# Side-chain requirements of a minibinder against coproheme decarboxylase

The site considered here, on coproheme decarboxylase from Actinomycetes, mixes aromatic and aliphatic side chains with charged residues and accessible backbone groups. A binder must cover the nonpolar patches while finding partners for the polar groups that it screens from water. The starting design is a three-helix minibinder of 66 residues.

Target sequence: MSDFTVFTVFGRGLSAEHQGGEQLDAVIDELAAAGVVTRGVYDVSGLRAGADIMVWLHGKDAQALQSAVRRIRRTADLAGTEVVWSAMGVHRDAEFNKAHVPGFARGERARDWVTVYPFNRSYDWYLLDDADRSRMLADHGRRGAKFKGVVANTVSAFALGDYEWLLPMEADELTDLVDMMRDLRASEARLHVREEIPFYTGRRIEVDEIAEVLR

Starting binder: MTEIEHWASFLFSAAEQGGFNPDPADKAFKDYLRQYFEKLKEDLADDPEELEELEELEEEFEEEFR

The predicted pose of the binder on its target:
Amino acid sequence: MSDFTVFTVFGRGLSAEHQGGEQLDAVIDELAAAGVVTRGVYDVSGLRAGADIMVWLHGKDAQALQSAVRRIRRTADLAGTEVVWSAMGVHRDAEFNKAHVPGFARGERARDWVTVYPFNRSYDWYLLDDADRSRMLADHGRRGAKFKGVVANTVSAFALGDYEWLLPMEADELTDLVDMMRDLRASEARLHVREEIPFYTGRRIEVDEIAEVLR
Amino acid sequence: MTEIEHWASFLFSAAEQGGFNPDPADKAFKDYLRQYFEKLKEDLADDPEELEELEELEEEFEEEFR
Repeated sequence: MSDFTVFTVFGRGLSAEHQGGEQLDAVIDELAAAGVVTRGVYDVSGLRAGADIMVWLHGKDAQALQSAVRRIRRTADLAGTEVVWSAMGVHRDAEFNKAHVPGFARGERARDWVTVYPFNRSYDWYLLDDADRSRMLADHGRRGAKFKGVVANTVSAFALGDYEWLLPMEADELTDLVDMMRDLRASEARLHVREEIPFYTGRRIEVDEIAEVLR
Repeated sequence: MTEIEHWASFLFSAAEQGGFNPDPADKAFKDYLRQYFEKLKEDLADDPEELEELEELEEEFEEEFR
């Protein structure tokens, strides 16, 4: 019925109090058995200041995702970190074409790079004539579609935080994400964005790489 | 991911972030679909293989939204 997803971003903290926690790889396996999928762990360091690791989860149960975030935060691998940003989104299944589910919900292979950003429309956007919105969105959508290496993971975020939409975009080549974002600046729909911060961009890593990223 | 799946996924991503309901009976969504395919066909005019695949996707949607 619904596919929930959550992004949690961790930064280096100063605390040394987290000792002897669970191992993240074991937690990931147990969560998967319970229906909470870890799509990726990401090195986001060196891009947005203060952020080092991002974890991407999805599943059918929002409460299970809340519990999973807390459990992941308490692992030995992430000991001493602080959560610096998080956002949950949801896809409400319309049950038409398999492709109208976000990539994470339709079984798309996770790509090597992700960029995640929130998105709020201009105050007047939802009150515009349908014809204007249709025209602008069609141009916007076809511009994005030119980037064959990009997987879209758009979800609604209304009421789940301060954002209206959450836009995780994945590609095996980081520059495909860069090029797509530049091209979309020429879209008329871009005039109807009042908030599009923060961006977290990172490389998908194995759990055993976390220690080096955090050193 | 096939070309067809890719084009469909961006079709729905743009509609969703614009607040459109992907409802076969919704006139605004149908108008959006028509324009999306028109613009994308213009972009692919010089690639007959991709254009043929896109037209197959368009026919699928026309059948669904008849």

All structures and binding effects are computed rather than measured, and may be mistaken. Each mutant is compared with the reference, the best design up to that point, and all mutations are in the binder.

## 1. Position 17

With leucine in place of Gln17, the mutant ranks worse and is discarded. Gln17, in the first helix, hydrogen-bonds to target His140 and lies against target Leu167. Leucine fits among the target's Phe119, Trp165 and Leu167, but loses the His140 bond and a backbone hydrogen bond to Trp165. The extra nonpolar contact apparently cannot repay these polar losses.

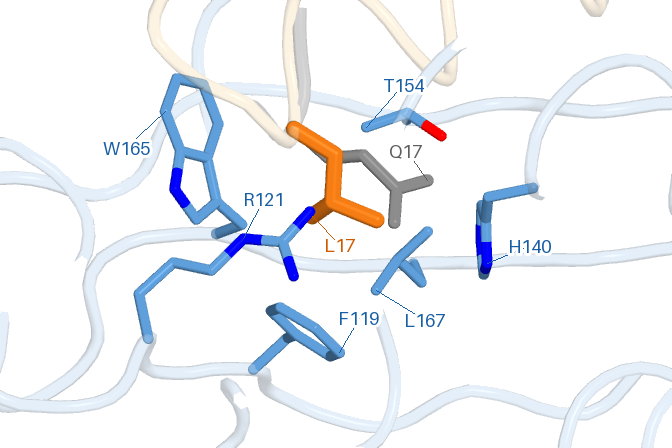
Leucine (orange) in place of Gln17 (gray), with target residues in blue, including Phe119, His140, Trp165 and Leu167. Each close-up shows one of several predicted models, with close polar atoms joined by dashes; some don't hold up in repeat predictions, and the text doesn't count them.

## 2. Position 12

Serine in place of Phe12 makes predicted affinity fall sharply. The phenyl ring, on the first helix, rests against target Asn97 and His100, whereas the mutant cannot be placed reliably on the target. A small hydroxyl side chain probably leaves too much of this surface uncovered, and Phe12 stays.

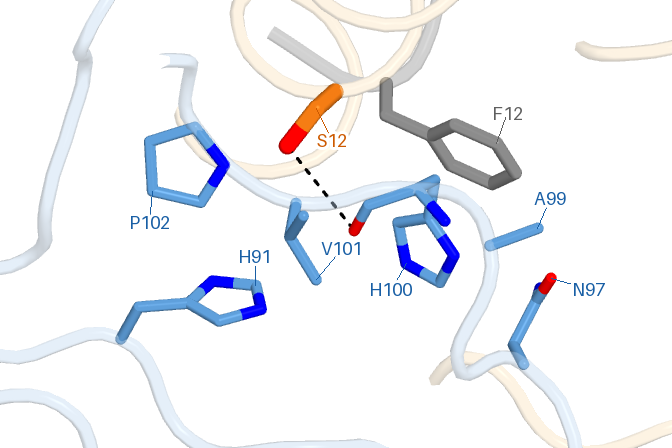
Serine in place of Phe12, near target Asn97, Ala99 and His100.

## 3. Positions 16, 43, 61 and 64

This mutant has aspartate in place of Glu16, arginine in place of Asp43, tyrosine in place of Phe61 and leucine in place of Glu64. It ranks far worse and is dropped. Asp16 still touches target Trp165, Leu64 still touches target Phe96, and Tyr61 gains a hydrogen bond to target Asn97. Arg43, however, loses the salt bridge to target Arg142. That charge reversal is a plausible cause, although it is not tested alone.

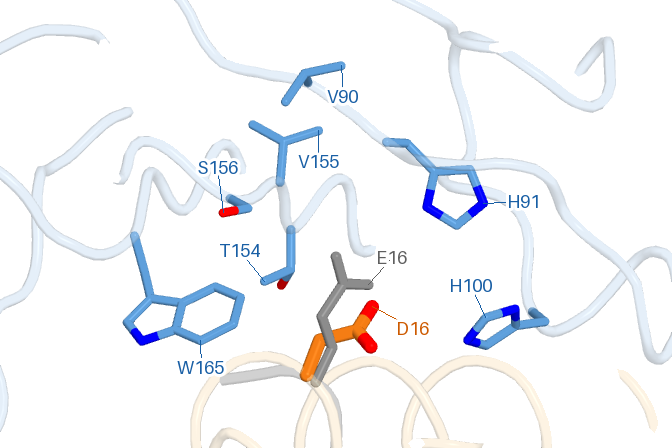
Aspartate in place of Glu16, near target His100, Thr154 and Trp165.

## 4. Positions 8, 12, 28 and 50

Tyrosine in place of Ala8, histidine in place of Phe12, threonine in place of Ala28 and leucine in place of Glu50 are together expected to give a much weaker binder. No dependable binding geometry emerges, and the reference stands. The mutations remove the phenyl ring beside target His100 and the salt bridge to target Lys148, and enlarge an alanine lying against target Asp130. Any of these could contribute.

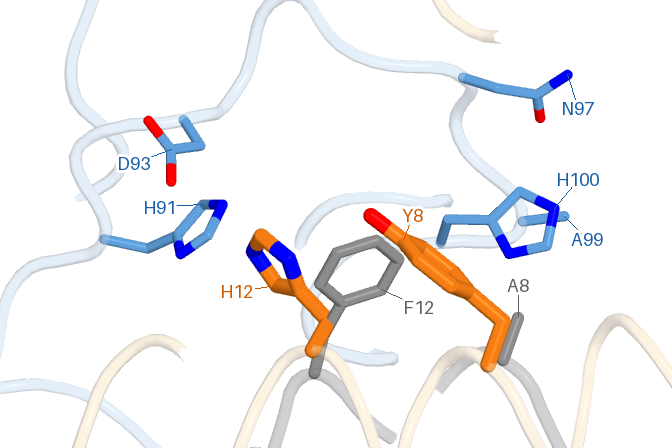
Histidine in place of Phe12 and tyrosine in place of Ala8, near target Asn97, Ala99 and His100.

## 5. Position 10

Predicted affinity rises with methionine in place of Phe10, and this mutant becomes the reference. Both side chains reach from the first helix to target Gly144, Ala145, Val150 and Ala152. Contact with target Met180 disappears, while binder Leu40 now meets target Ala145. A flexible thioether may follow this patch of small residues more easily than a rigid ring.

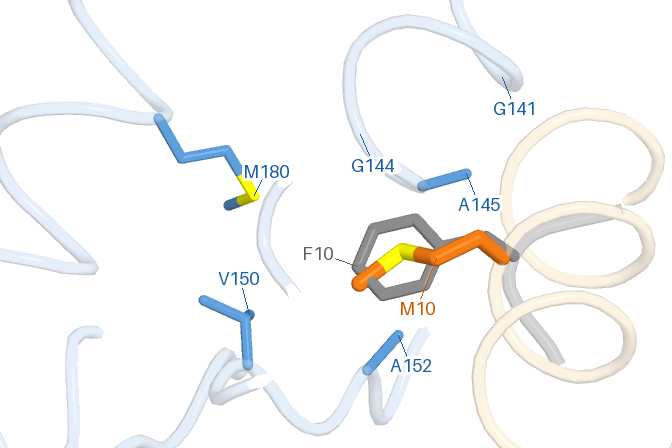
Methionine in place of Phe10, near target Gly144, Ala145, Val150, Ala152 and Met180.

## 6. Positions 1, 6, 14 and 19

Glycine in place of Met1, lysine in place of His6, leucine in place of Ala14 and asparagine in place of Gly19 give a mutant that ranks far worse. It has no convincing bound arrangement and is set aside. In the reference, His6 hydrogen-bonds to the backbone of target Ala145, Phe147 and Val150, a geometry that lysine is unlikely to reproduce. Removing the Met1 side chain from target Glu108 and Val151, or adding bulk at the other positions, could also matter.

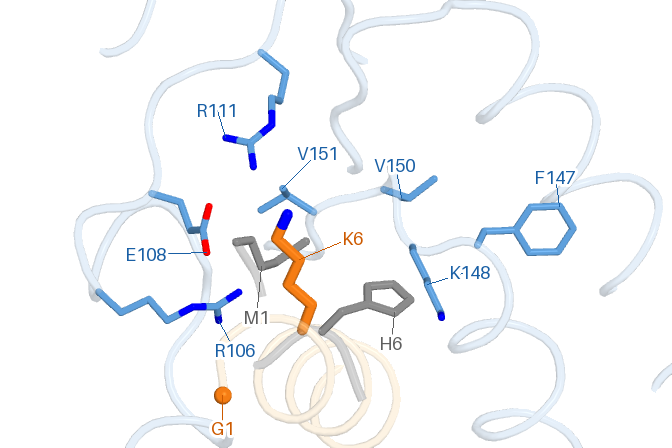
Lysine in place of His6 and glycine in place of Met1, near target Glu108, Phe147, Val150 and Val151.

## 7. Positions 10, 16, 20 and 32

Here the binder carries isoleucine in place of Met10, asparagine in place of Glu16, glutamate in place of Phe20 and valine in place of Tyr32. Predicted affinity falls steeply, so none is kept. The modelled complex is too uncertain to interpret, but both replaced rings previously cover target Leu137, which a carboxylate would suit poorly. The β-branched isoleucine and valine may also fit their helices less well.

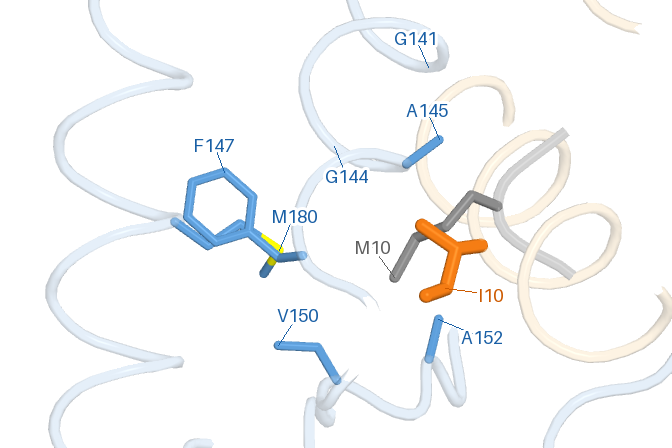
Isoleucine in place of Met10, near target Gly144, Ala145, Val150 and Ala152.

## 8. Positions 20, 25, 32 and 35

With leucine in place of Phe20, glycine in place of Ala25, histidine in place of Tyr32 and asparagine in place of Gln35, the mutant ranks better. All four mutations enter the reference. In the loop, Leu20 keeps the contact with target Leu137, and Gly25, like alanine, has no lasting partner. In the second helix, His32 adds a hydrogen bond to the backbone of target Ala138, while Asn35 largely withdraws from target Arg135. The gain cannot be assigned to any one mutation.

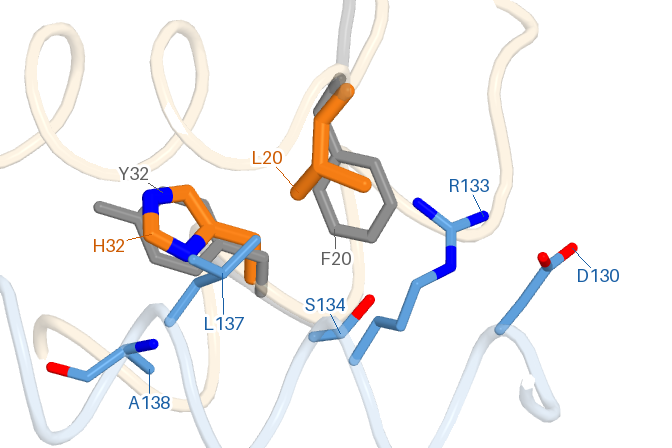
Histidine in place of Tyr32 and leucine in place of Phe20, near target Ser134, Leu137 and Ala138.

## 9. Position 7

The mutant with phenylalanine in place of Trp7 is expected to be a much weaker binder and is rejected. Tryptophan only grazes target Ala145, whereas phenylalanine settles against target Arg142 and Ala145. The binder shifts, however, and its Met10 loses target Val150. The larger indole may help to set the position of the first helix despite making little direct contact.

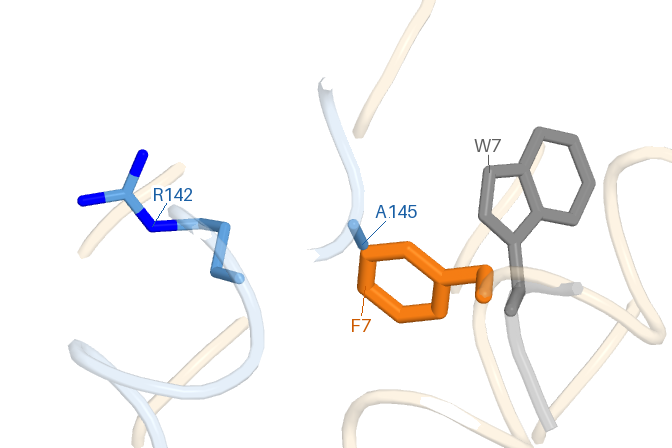
Phenylalanine in place of Trp7, near target Arg142 and Ala145.

## 10. Position 24

Valine in place of Pro24 ranks far worse, so proline remains. This loop residue lies against target Phe96, a contact that valine does not maintain. The binder moves, and its Met10 separates from target Val150 and Ala152. Proline probably both stiffens the loop and offers a ring that suits an aromatic partner.

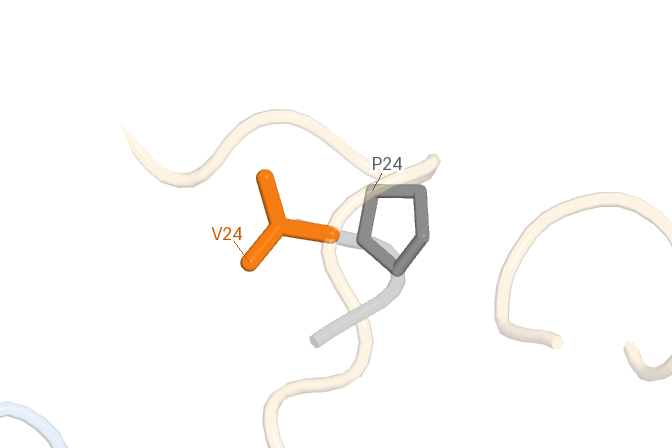
Valine in place of Pro24, with the old binder superimposed on the new pose and no target residue near enough to draw.

## 11. Position 64

A large fall in predicted affinity follows from alanine in place of Glu64, and the reference is unchanged. In that reference, this third-helix glutamate touches target Phe96 and hydrogen-bonds to target Asn97. Alanine scarcely reaches the former and loses the bond, and binder Met10 again parts from target Val150 and Ala152. Both length and polarity may count here.

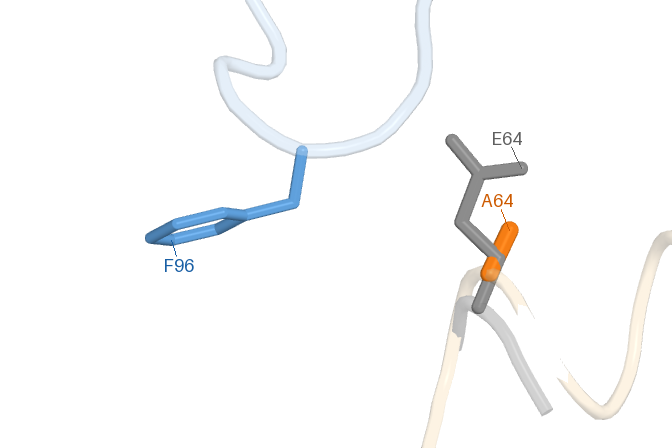
Alanine in place of Glu64 near target Phe96, with the old binder superimposed on the new pose.

## 12. Position 32

Restoring tyrosine in place of His32 leaves predicted affinity about the same, and histidine is retained. Tyrosine gives up the backbone hydrogen bond to target Ala138 but covers target Ser134, Leu137 and Ala138. Either ring seems adequate, which suggests that the histidine's bond does not by itself explain the gain in mutant 8.

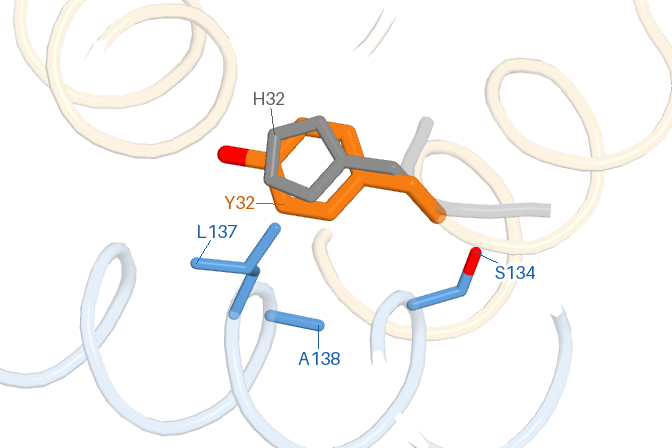
Tyrosine in place of His32, near target Ser134, Leu137 and Ala138.

## 13. Positions 12, 28, 43 and 61

This mutant combines tyrosine in place of Phe12, serine in place of Ala28, asparagine in place of Asp43 and glutamine in place of Phe61. It ranks far worse, yields no trustworthy complex and is not kept. Hydroxyl groups now appear where the binder meets target Ala99, His100 and Asp130, and the salt bridge to target Arg142 is no longer possible. Their separate effects remain unresolved.

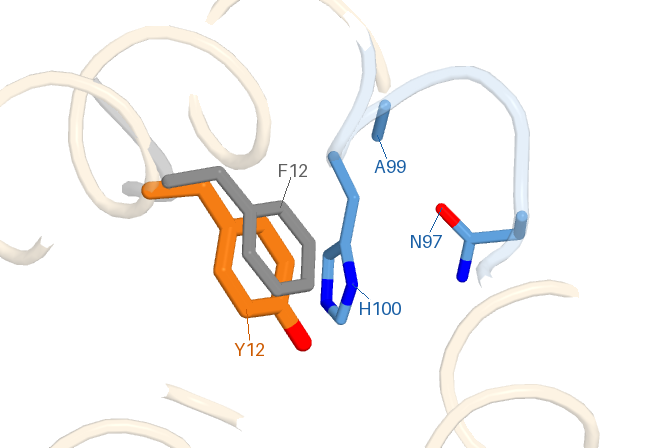
Tyrosine in place of Phe12, near target Asn97, Ala99 and His100.

## 14. Position 39

With leucine in place of Lys39, the design is expected to be a stronger binder and becomes the reference. Lysine, in the second helix, touches only target Arg142, whereas leucine also reaches target Ala138 and Asp139. It probably covers the nonpolar parts of these residues without bringing a positive charge next to the arginine.

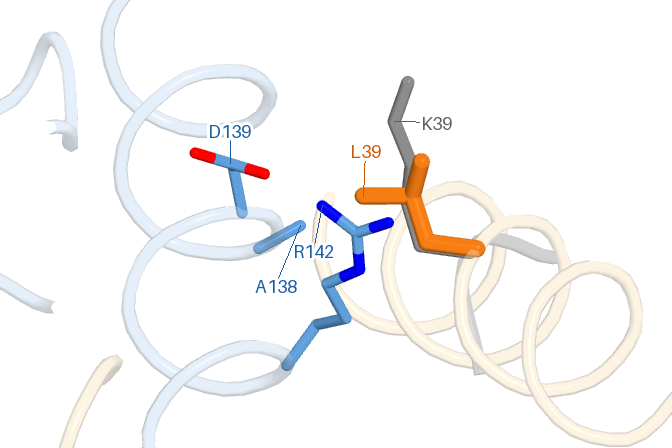
Leucine in place of Lys39, near target Ala138, Asp139 and Arg142.

## 15. Position 61

Tryptophan in place of Phe61 ranks worse and is not adopted. Phe61 has no persistent target contact in the reference, and tryptophan merely brushes target Asn97, while binder Phe12 gains contact with target Phe96. These contacts do not explain the decline.

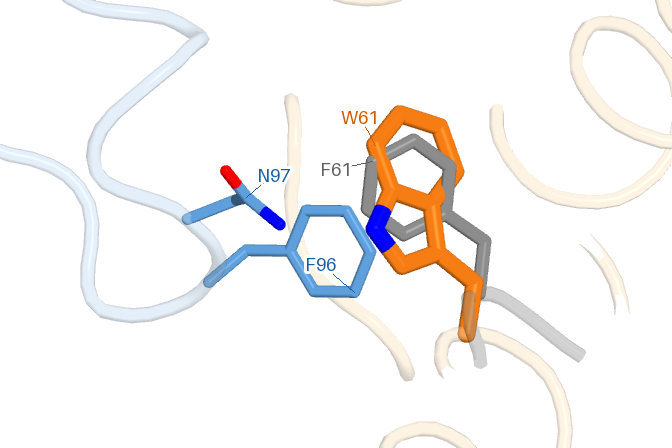
Tryptophan in place of Phe61, near target Phe96 and Asn97.

## What the predictions favor

The best design is mutant 14, which ranks far better than the start and has a confidently predicted interface. Its new residues are Met10, Leu20, Gly25, His32, Asn35 and Leu39.

Final binder: MTEIEHWASMLFSAAEQGGLNPDPGDKAFKDHLRNYFELLKEDLADDPEELEELEELEEEFEEEFR

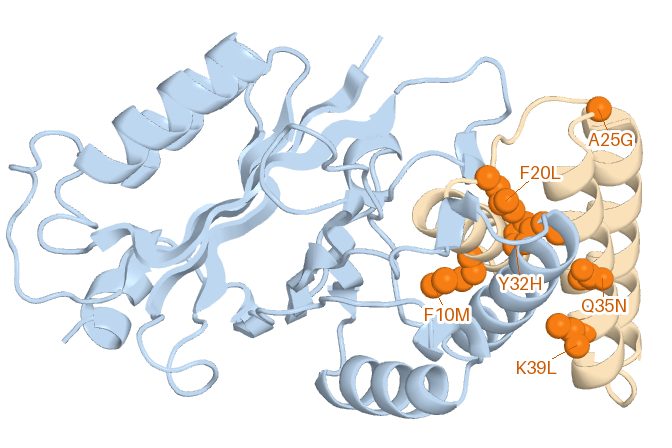
The final complex, with the target pale blue, the binder pale orange and the side chains that differ from the start as orange spheres.

On the binder's first helix, the predictions favor flexible Met10 against target Val150 and Ala152, aromatic Phe12 against target His100, and polar Gln17 bonded to target His140. Binder His6 supplies hydrogen bonds to the target backbone, although it is never tested alone. In the loop, Pro24 suits target Phe96, and nonpolar Leu20 covers target Leu137. On the second helix, histidine or tyrosine serves at position 32, and leucine is preferred to lysine at 39. The binder's acidic Asp43 and Glu50 pair with target Arg142 and Lys148, respectively.

The predictions disfavor exchanging the hydrogen bonds of Gln17 for nonpolar contact, shrinking Trp7, Phe12 or Glu64, and enlarging Phe61. The case against removing the salt bridges rests only on combined mutations. Overall, they favor side chains that match the local chemistry while preserving the binder's placement, since new contacts alone do not ensure a better ranking.